# Side-chain substitutions in a nanobody directed at an Agrobacterium toxin

The target, an Agrobacterium toxin or one domain of it: MRAYRLTPKAQIDLELIWDYTEKSWGVSQAEVYVQSIRKTLEGLADGSVISQSAEHIRKKYRKSLIGSHIIFFKENNNAVEVVRILHHRMDTSRL

The starting nanobody, numbered sequentially along its chain: QVQLQESGGGLVQAGGSLRLSCAASGNISSIRVMGWYRQAPGKEREFVAAILRRGRIVYADSVKGRFTISRDNAKNTVYLQMNSLKPEDTAVYYCASDNDLYWGQGTQVTVSS

All structures and binding effects here are model predictions, and experiments might show otherwise.

1. The first mutant combined V58Q and D100Q. The binder's Val58, in CDR2, had rested against the target's Pro8 and Ile12, while Asp100, in CDR3, had formed salt bridges with the target's Lys9 and Arg84. The predicted outcome was a large loss of affinity, and the starting design remained the template. No reliable bound structure emerged. Either a polar amide on a hydrophobic patch or the loss of a negative charge could have been responsible.

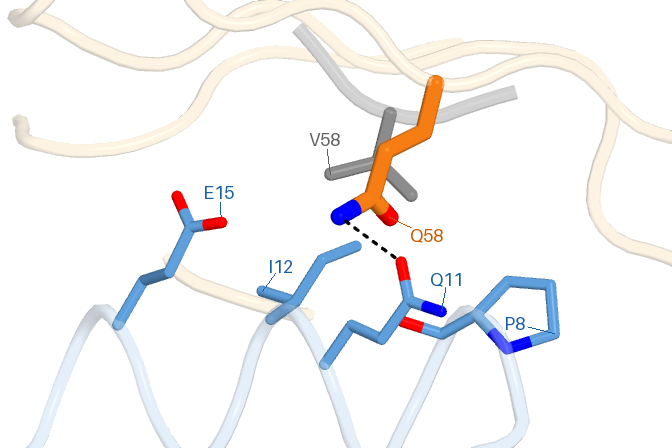
V58Q near the target's Pro8, Gln11, Ile12 and Glu15, with the old side chain gray, the new one orange and target residues blue. Throughout, dashed lines are the polar contacts of just the one model drawn; a bond that most other predictions lack is treated as absent in the text.

2. R56Q replaced a CDR2 arginine that had lain against the target's Glu15 and formed a salt bridge with it. Predicted binding improved, and this mutant became the template. Gln56 stayed against Glu15 and hydrogen-bonded to it, although the binder's framework Tyr37 no longer packed on the target's Lys9. A neutral polar group evidently sufficed here, but the contacts did not explain why it did better.

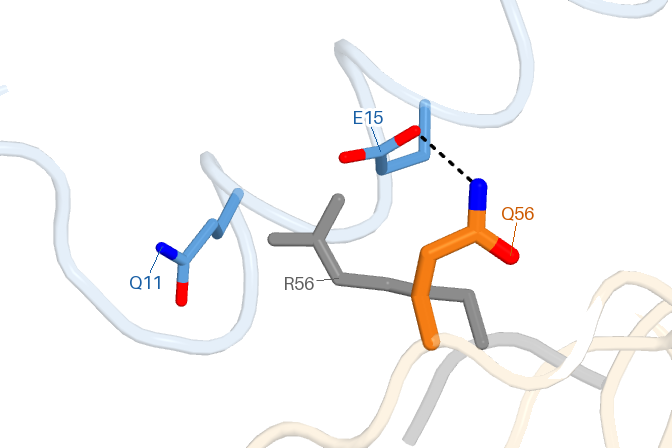
R56Q beside the target's Gln11 and Glu15.

3. S29Y and R32I both altered CDR1. Ser29 had made no lasting contact with the target, and Arg32 had only grazed its Leu16. This form of the binder was predicted to grip far less tightly, and the template was kept. The model could not place it on the target with confidence, so neither substitution could be singled out.

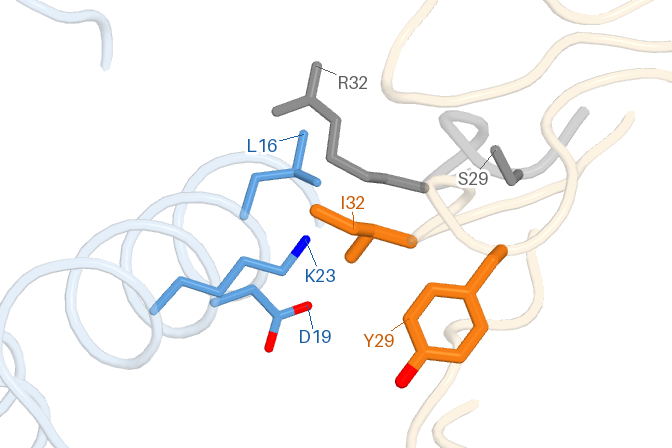
R32I and S29Y with the target's Leu16, Asp19 and Lys23.

4. R32I was next combined with V58L and D98N. In the template, Arg32 had skimmed the target's Leu16, Val58 had covered its Pro8, Gln11 and Ile12, and Asp98 of CDR3 had lacked a steady partner. The computed verdict was an improved binder, and all three substitutions were carried forward. Ile32 packed against Leu16 and Asp19, Asn98 also reached Leu16, and Leu58 kept the valine's partners. Nearby, the binder's Val33 met the target's Ile12 as Phe47 left it. Around the target's Lys9, Asn99 gained a backbone hydrogen bond, Tyr37 traded a hydrogen bond for packing, and Asp100 lost its salt bridge. Better burial of Leu16 was a plausible source of the gain, though no substitution was isolated.

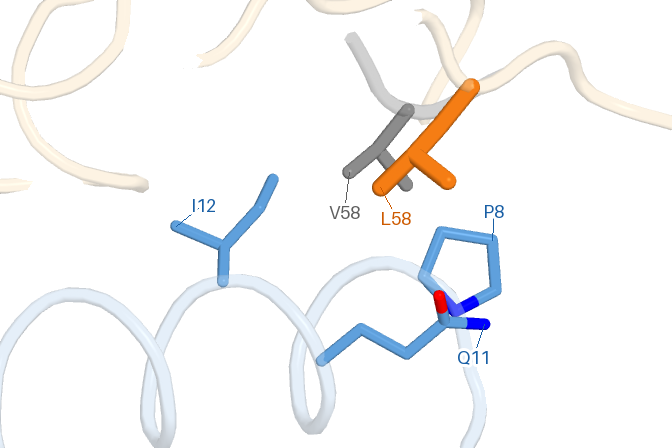
V58L against the target's Pro8, Gln11 and Ile12.

5. R53L and D100E changed two charged residues. Arg53 of CDR2 had paired with the target's Asp19, despite lying near the like charge of Lys23, and Asp100 had bridged the target's Arg84 and Arg94. In silico, affinity fell far below that of the template, which was retained. Leu53 only brushed Glu15 and Asp19, and Glu100 paired with Lys9 instead of the arginines. The binder's Arg54 gained contact with Trp18, but Asn98 left Leu16 and Asn99 stopped packing on Lys9. The longer acid may have fitted poorly, though losing the Asp19 pairing could have mattered as much.

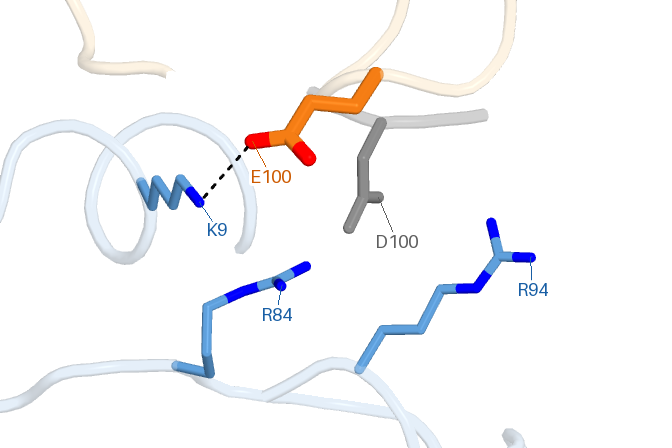
D100E among the target's Lys9, Arg84 and Arg94.

6. D100R, alone, reversed the charge of the binder residue that had paired with the target's Arg84 and Arg94. Incorporating it was predicted to reduce affinity sharply, so Asp100 stayed. No dependable complex was obtained. A bulky cation facing a cluster of basic residues would probably be repelled, besides forfeiting the salt bridges.

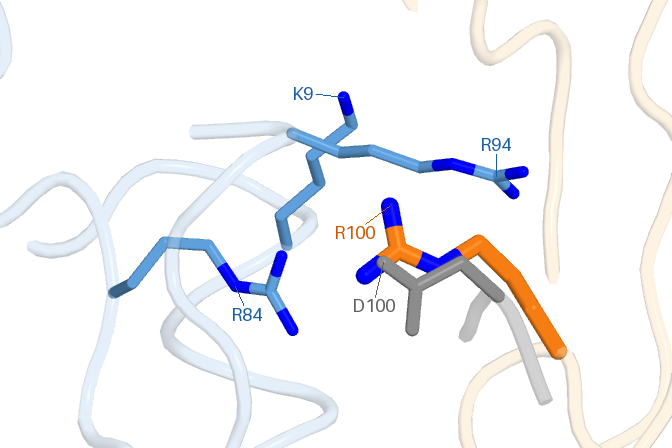
D100R with the target's Lys9, Arg84 and Arg94.

7. Q56R restored the original arginine, accompanied by L101Y in CDR3. Gln56 by then made only glancing contact with the target's Gln11, as did Leu101 with its Arg94. The prediction was essentially no change in affinity, and the template stood. Arg56 hydrogen-bonded to Gln11 and regained the Glu15 salt bridge, while Tyr101 lay against Met90 and Arg94. These added contacts brought no net benefit, perhaps because exposed interactions often do little more than repay the cost of displacing water.

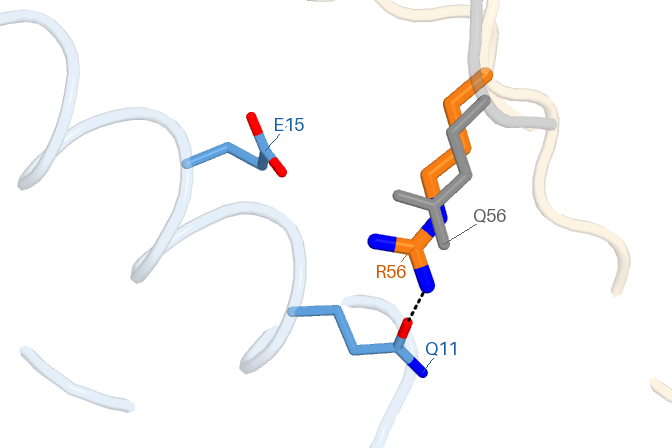
Q56R beside the target's Gln11 and Glu15.

8. This mutant carried S29D, L58Q and N99Q. Ser29 had lightly touched the target's Lys23, and Leu58 had covered Pro8, Gln11 and Ile12. Asn99 of CDR3 had packed against Lys9 and Ile12 and hydrogen-bonded to both Asp13 and the Lys9 backbone. Predicted binding worsened greatly, and none of the substitutions was kept. The binder's position was left uncertain. Gln58 again put a polar group on a largely nonpolar patch, and the extra methylene of Gln99 may have pushed its amide out of register.

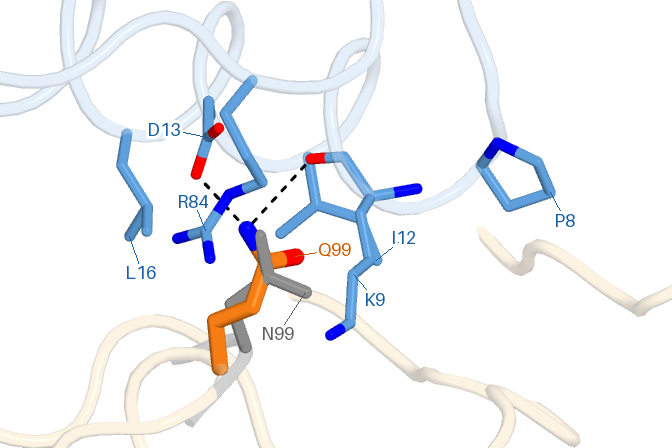
N99Q amid the target's Pro8, Lys9, Ile12, Asp13, Leu16 and Arg84.

9. V33L enlarged a CDR1 side chain that had rested on the target's Ile12. The Leu33 form was predicted to hold the target much less tightly, and it was set aside. Leucine reached both Ile12 and Leu16, the binder's Phe47 regained Ile12, and its Arg54 paired with Glu22, but Leu58 lost Pro8. The extra bulk probably shifted the binder on the target helix, so that new contacts came at the expense of overall fit.

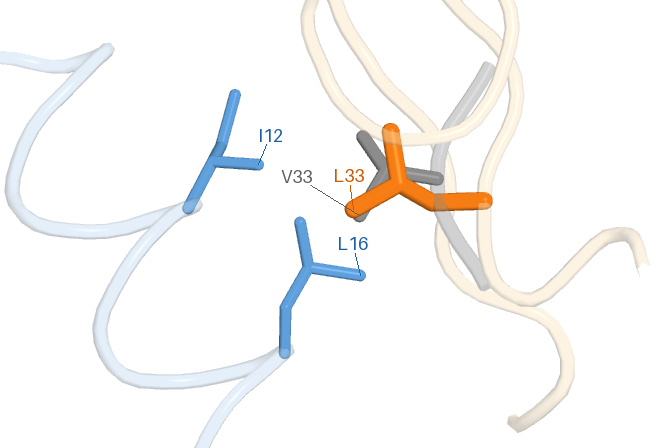
V33L against the target's Ile12 and Leu16.

10. S29Y returned, this time with V33A. Ser29 had just reached the target's Lys23, and Val33 had sat on its Ile12. The modelled verdict was a better binder, which became the template. Ala33 still touched Ile12, Ile32 extended its packing to Glu15, and Gln56 hydrogen-bonded to Gln11, whereas Tyr29 only grazed Lys23. Together with mutant 9, this suggested that a small residue at position 33 let the helix seat better, although a contribution from Tyr29 could not be excluded. Both substitutions of mutant 3 were now present, so their effect apparently depended on the surrounding sequence.

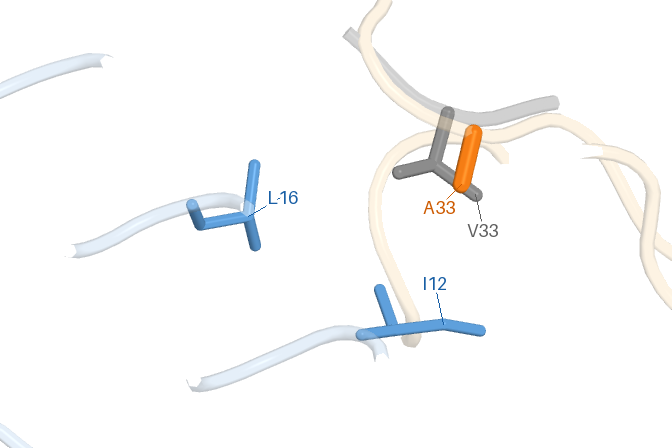
V33A with the target's Ile12 and Leu16.

11. L52I, R53M and L58W all fell in CDR2. Leu52 had leaned on the target's Glu15, Arg53 had paired with Asp19, and Leu58 had spanned Pro8, Gln11 and Ile12. In silico, affinity declined relative to the template, which was unchanged. Ile52 and Trp58 kept their predecessors' partners, but Met53 found none, and Gln56 lost its hydrogen bond to Gln11. The missing salt bridge and the bulk of tryptophan were both plausible causes.

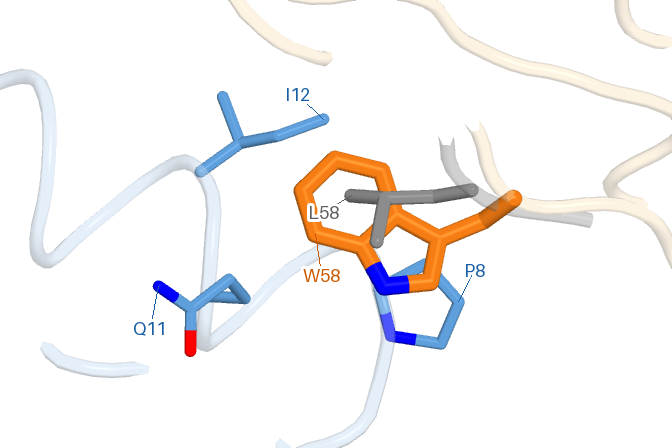
L58W over the target's Pro8, Gln11 and Ile12.

12. L52I was then examined alone, at the position adjoining the target's Glu15. Incorporating it was predicted to leave affinity about the same, and Leu52 was retained. Ile52 touched Ile12 as well as Glu15. The site seemed to accept either isomer, which pointed to the substitutions at 53 and 58 as the likelier liabilities in mutant 11.

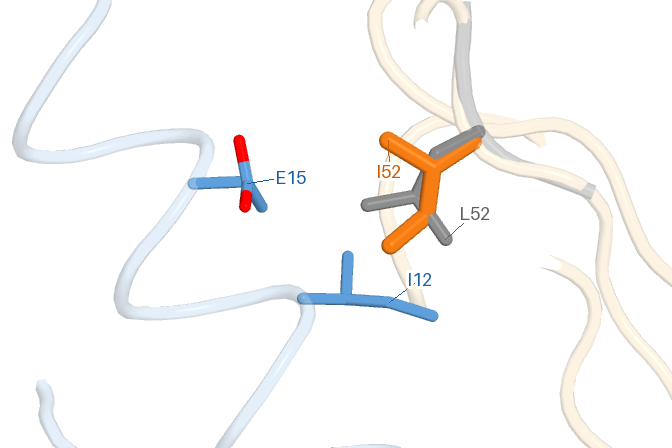
L52I beside the target's Ile12 and Glu15.

13. N99D and D100W altered neighbors in CDR3. Asn99 had engaged the target's Lys9, Ile12 and Asp13, and Asp100 its Arg84 and Arg94. The predicted outcome was a severe loss of affinity, and the template was kept. The model found no convincing bound arrangement. Asp99 would lack the amide's hydrogen-bond donor and bring a negative charge toward Asp13, while Trp100 could form no salt bridge. Either might have sufficed.

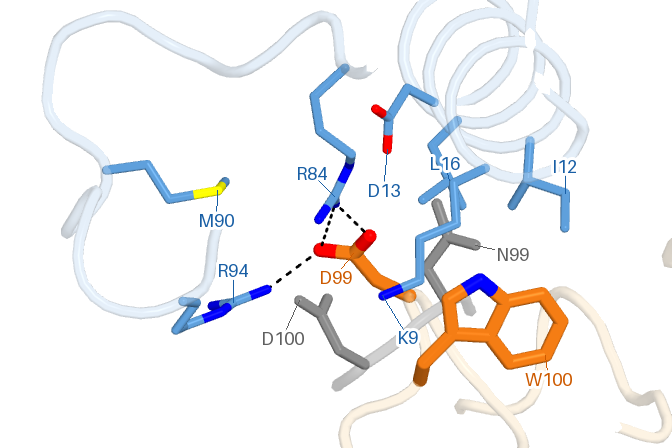
N99D and D100W with the target's Lys9, Ile12, Asp13, Leu16, Arg84, Met90 and Arg94.

14. L52I was paired with L101Y. Leu52 had contacted the target's Glu15, while Leu101 had no consistent partner in this template. Predicted binding held roughly steady, and neither substitution was adopted. Ile52 again met Ile12 and Glu15, and Tyr101 lay against Leu16 and Arg94. As in mutant 7, the aromatic ring added contact without evident reward, suggesting a tolerant position at the rim of the interface.

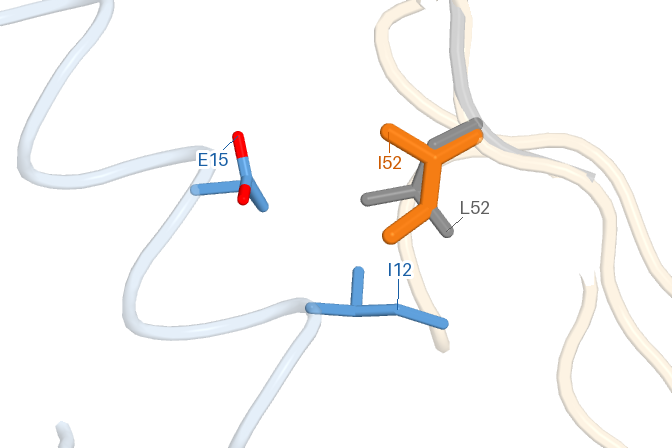
L52I near the target's Ile12 and Glu15.

15. N99L, alone, replaced the binder amide that had hydrogen-bonded to the target's Asp13 and Lys9 backbone while packing on Lys9 and Ile12. This form was expected to grip far more weakly, so Asn99 stayed. It could not be reliably positioned on the target. Leucine is close to asparagine in size but has no side-chain hydrogen-bonding groups, so those bonds were probably central. The poor showing of mutants with glutamine or aspartate here fitted a need for both the right reach and the right chemistry.

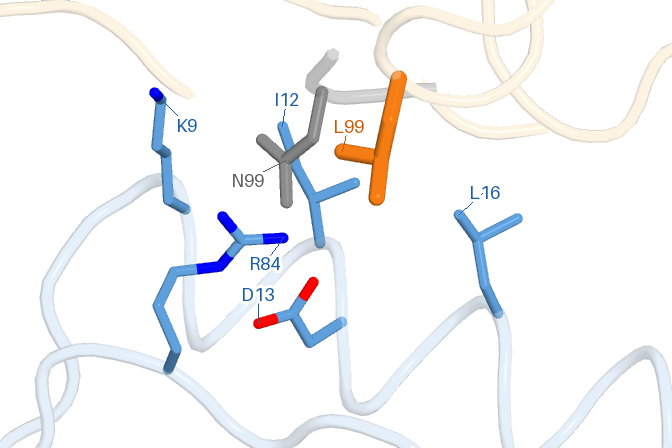
N99L among the target's Lys9, Ile12, Asp13, Leu16 and Arg84.

16. R53Q, N98E and D100Q redistributed the binder's charges. Arg53 had paired with the target's Asp19, Asn98 had rested on Leu16, and Asp100 had paired with Arg84 and Arg94. The computed verdict was a badly impaired binder, and the template stood. No trustworthy structure resulted. The glutamines could not reproduce the salt bridges, and the acid added at 98, beside a hydrophobic target residue, evidently did not compensate.

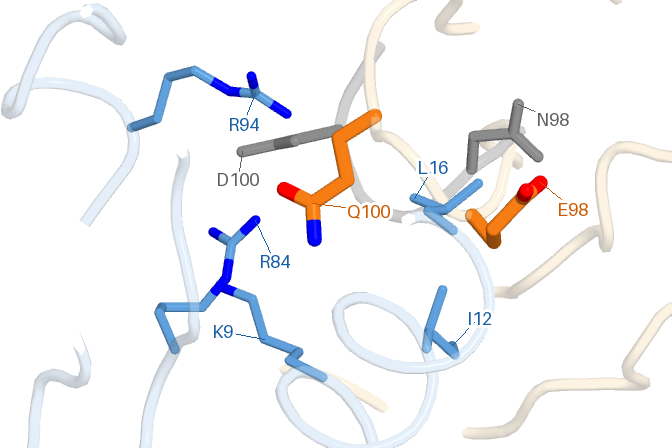
D100Q and N98E, laid onto the template's pose, with the target's Lys9, Ile12, Leu16, Arg84 and Arg94.

17. R53Y, L58V and Y59N were combined in CDR2. Arg53 had formed the salt bridge to the target's Asp19, Leu58 had covered Pro8, Gln11 and Ile12, and Tyr59 had brushed Pro8. In silico, affinity dropped steeply, and the template was retained. Tyr53 and Asn59 made no lasting contact, Val58 reached only Pro8, and Gln56 lost its bond to Gln11. Thinner packing and the missing ion pair probably both weighed on the result, though their shares were unknown.

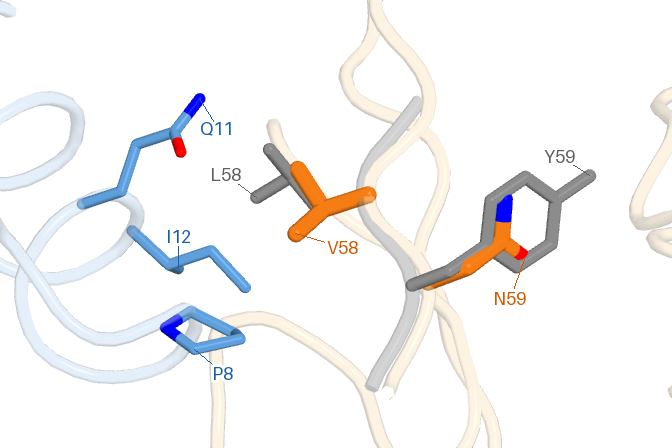
L58V and Y59N near the target's Pro8, Gln11 and Ile12.

18. I32R and N98D restored two starting residues. Ile32 had lain along the target's Glu15, Leu16 and Asp19, and Asn98 against Leu16. Incorporating the pair was predicted to reduce affinity greatly, and it was not kept. Arg32 still touched Leu16 and Asp19 but not Glu15, Asp98 stayed on Leu16, and the binder's Ala33 lost Ile12. In keeping with mutant 4, the surroundings of Leu16 appeared to favor uncharged side chains, perhaps because charges are costly to bury.

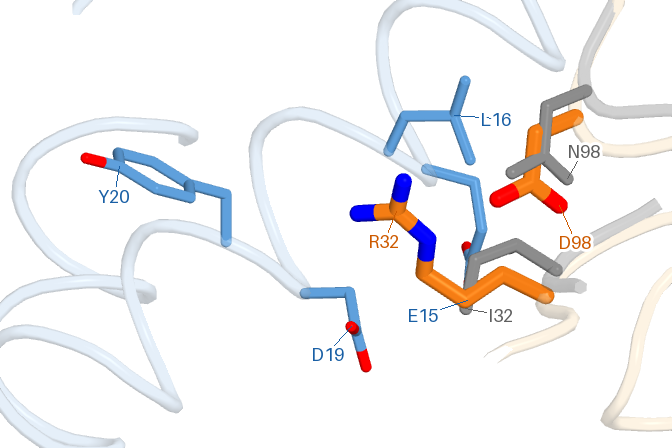
I32R and N98D with the target's Glu15, Leu16, Asp19 and Tyr20.

19. This mutant carried I31L and I32P in CDR1 and I57T in CDR2. Of the original residues, only Ile32 had held steady contact with the target, at Glu15, Leu16 and Asp19. The predicted outcome was a large loss of affinity, leaving the template in place. Pro32 kept Leu16 and Asp19 but lost Glu15, while Leu31 and Thr57 found no partners. The binder's Phe47 and Ala50 met Ile12 in place of Ala33, and Gln56 lost its bond to Gln11. Proline may have distorted CDR1, though the other substitutions could also have reshaped the loops.

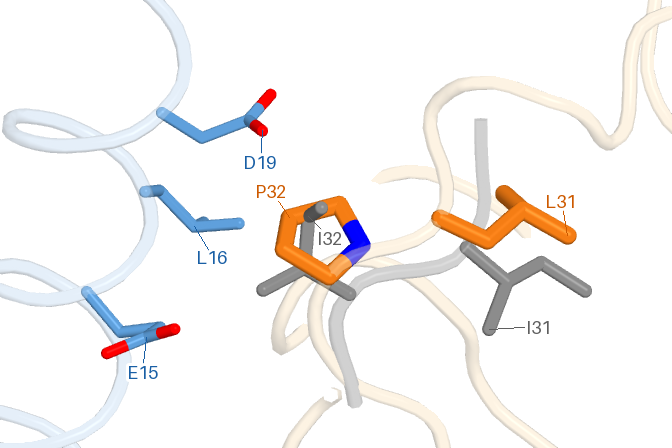
I32P and I31L near the target's Glu15, Leu16 and Asp19.

The best design overall was mutant 10, which carried S29Y, R32I, V33A, R56Q, V58L and D98N. It was predicted to bind far better than the starting nanobody, with a confidently modelled interface.

Its sequence: QVQLQESGGGLVQAGGSLRLSCAASGNIYSIIAMGWYRQAPGKEREFVAAILRRGQILYADSVKGRFTISRDNAKNTVYLQMNSLKPEDTAVYYCASNNDLYWGQGTQVTVSS

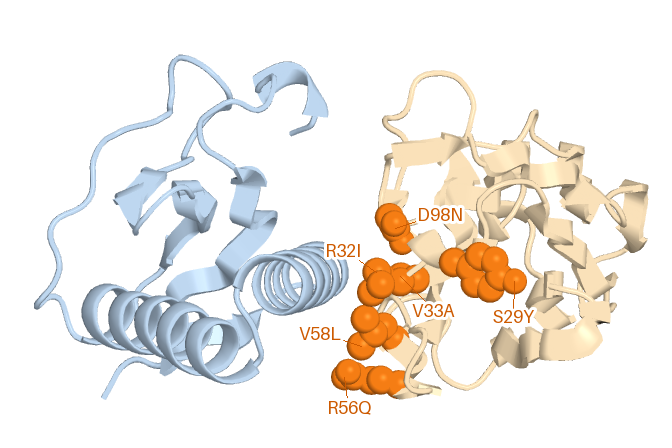
The whole final complex, with the target pale blue, the binder pale orange and the side chains that differ from the start as orange spheres.

The predictions favored a binder that fitted closely along the target helix from Pro8 to Asp19. They preferred a medium-sized aliphatic residue, leucine, at binder position 58 over Pro8, Gln11 and Ile12, a small one at 33 against Ile12, and uncharged Ile32 and Asn98 around Leu16. Framework Tyr37 and Phe47 covered the Pro8 and Lys9 end, and Glu44 paired with the target's Arg58, although these positions were never varied.

The favored polar anchors were Asn99, bonding to the target's Asp13 and Lys9 backbone, and Asp100, facing its Arg84 and Arg94. Arg53 opposite Asp19 also seemed worth keeping, though it was never changed alone. Position 56 did well with glutamine, position 52 accepted leucine or isoleucine, and position 101 accepted leucine or tyrosine.

The clearest things to avoid were added bulk at 33, a nonpolar replacement at 99 and a positive charge at 100. Mutants with glutamine or tryptophan at 58, proline at 32, or charges restored at 32 and 98 also fared poorly, though only in combinations. Additional contacts did not by themselves raise predicted affinity, which seemed to depend more on the size and polarity of the central side chains.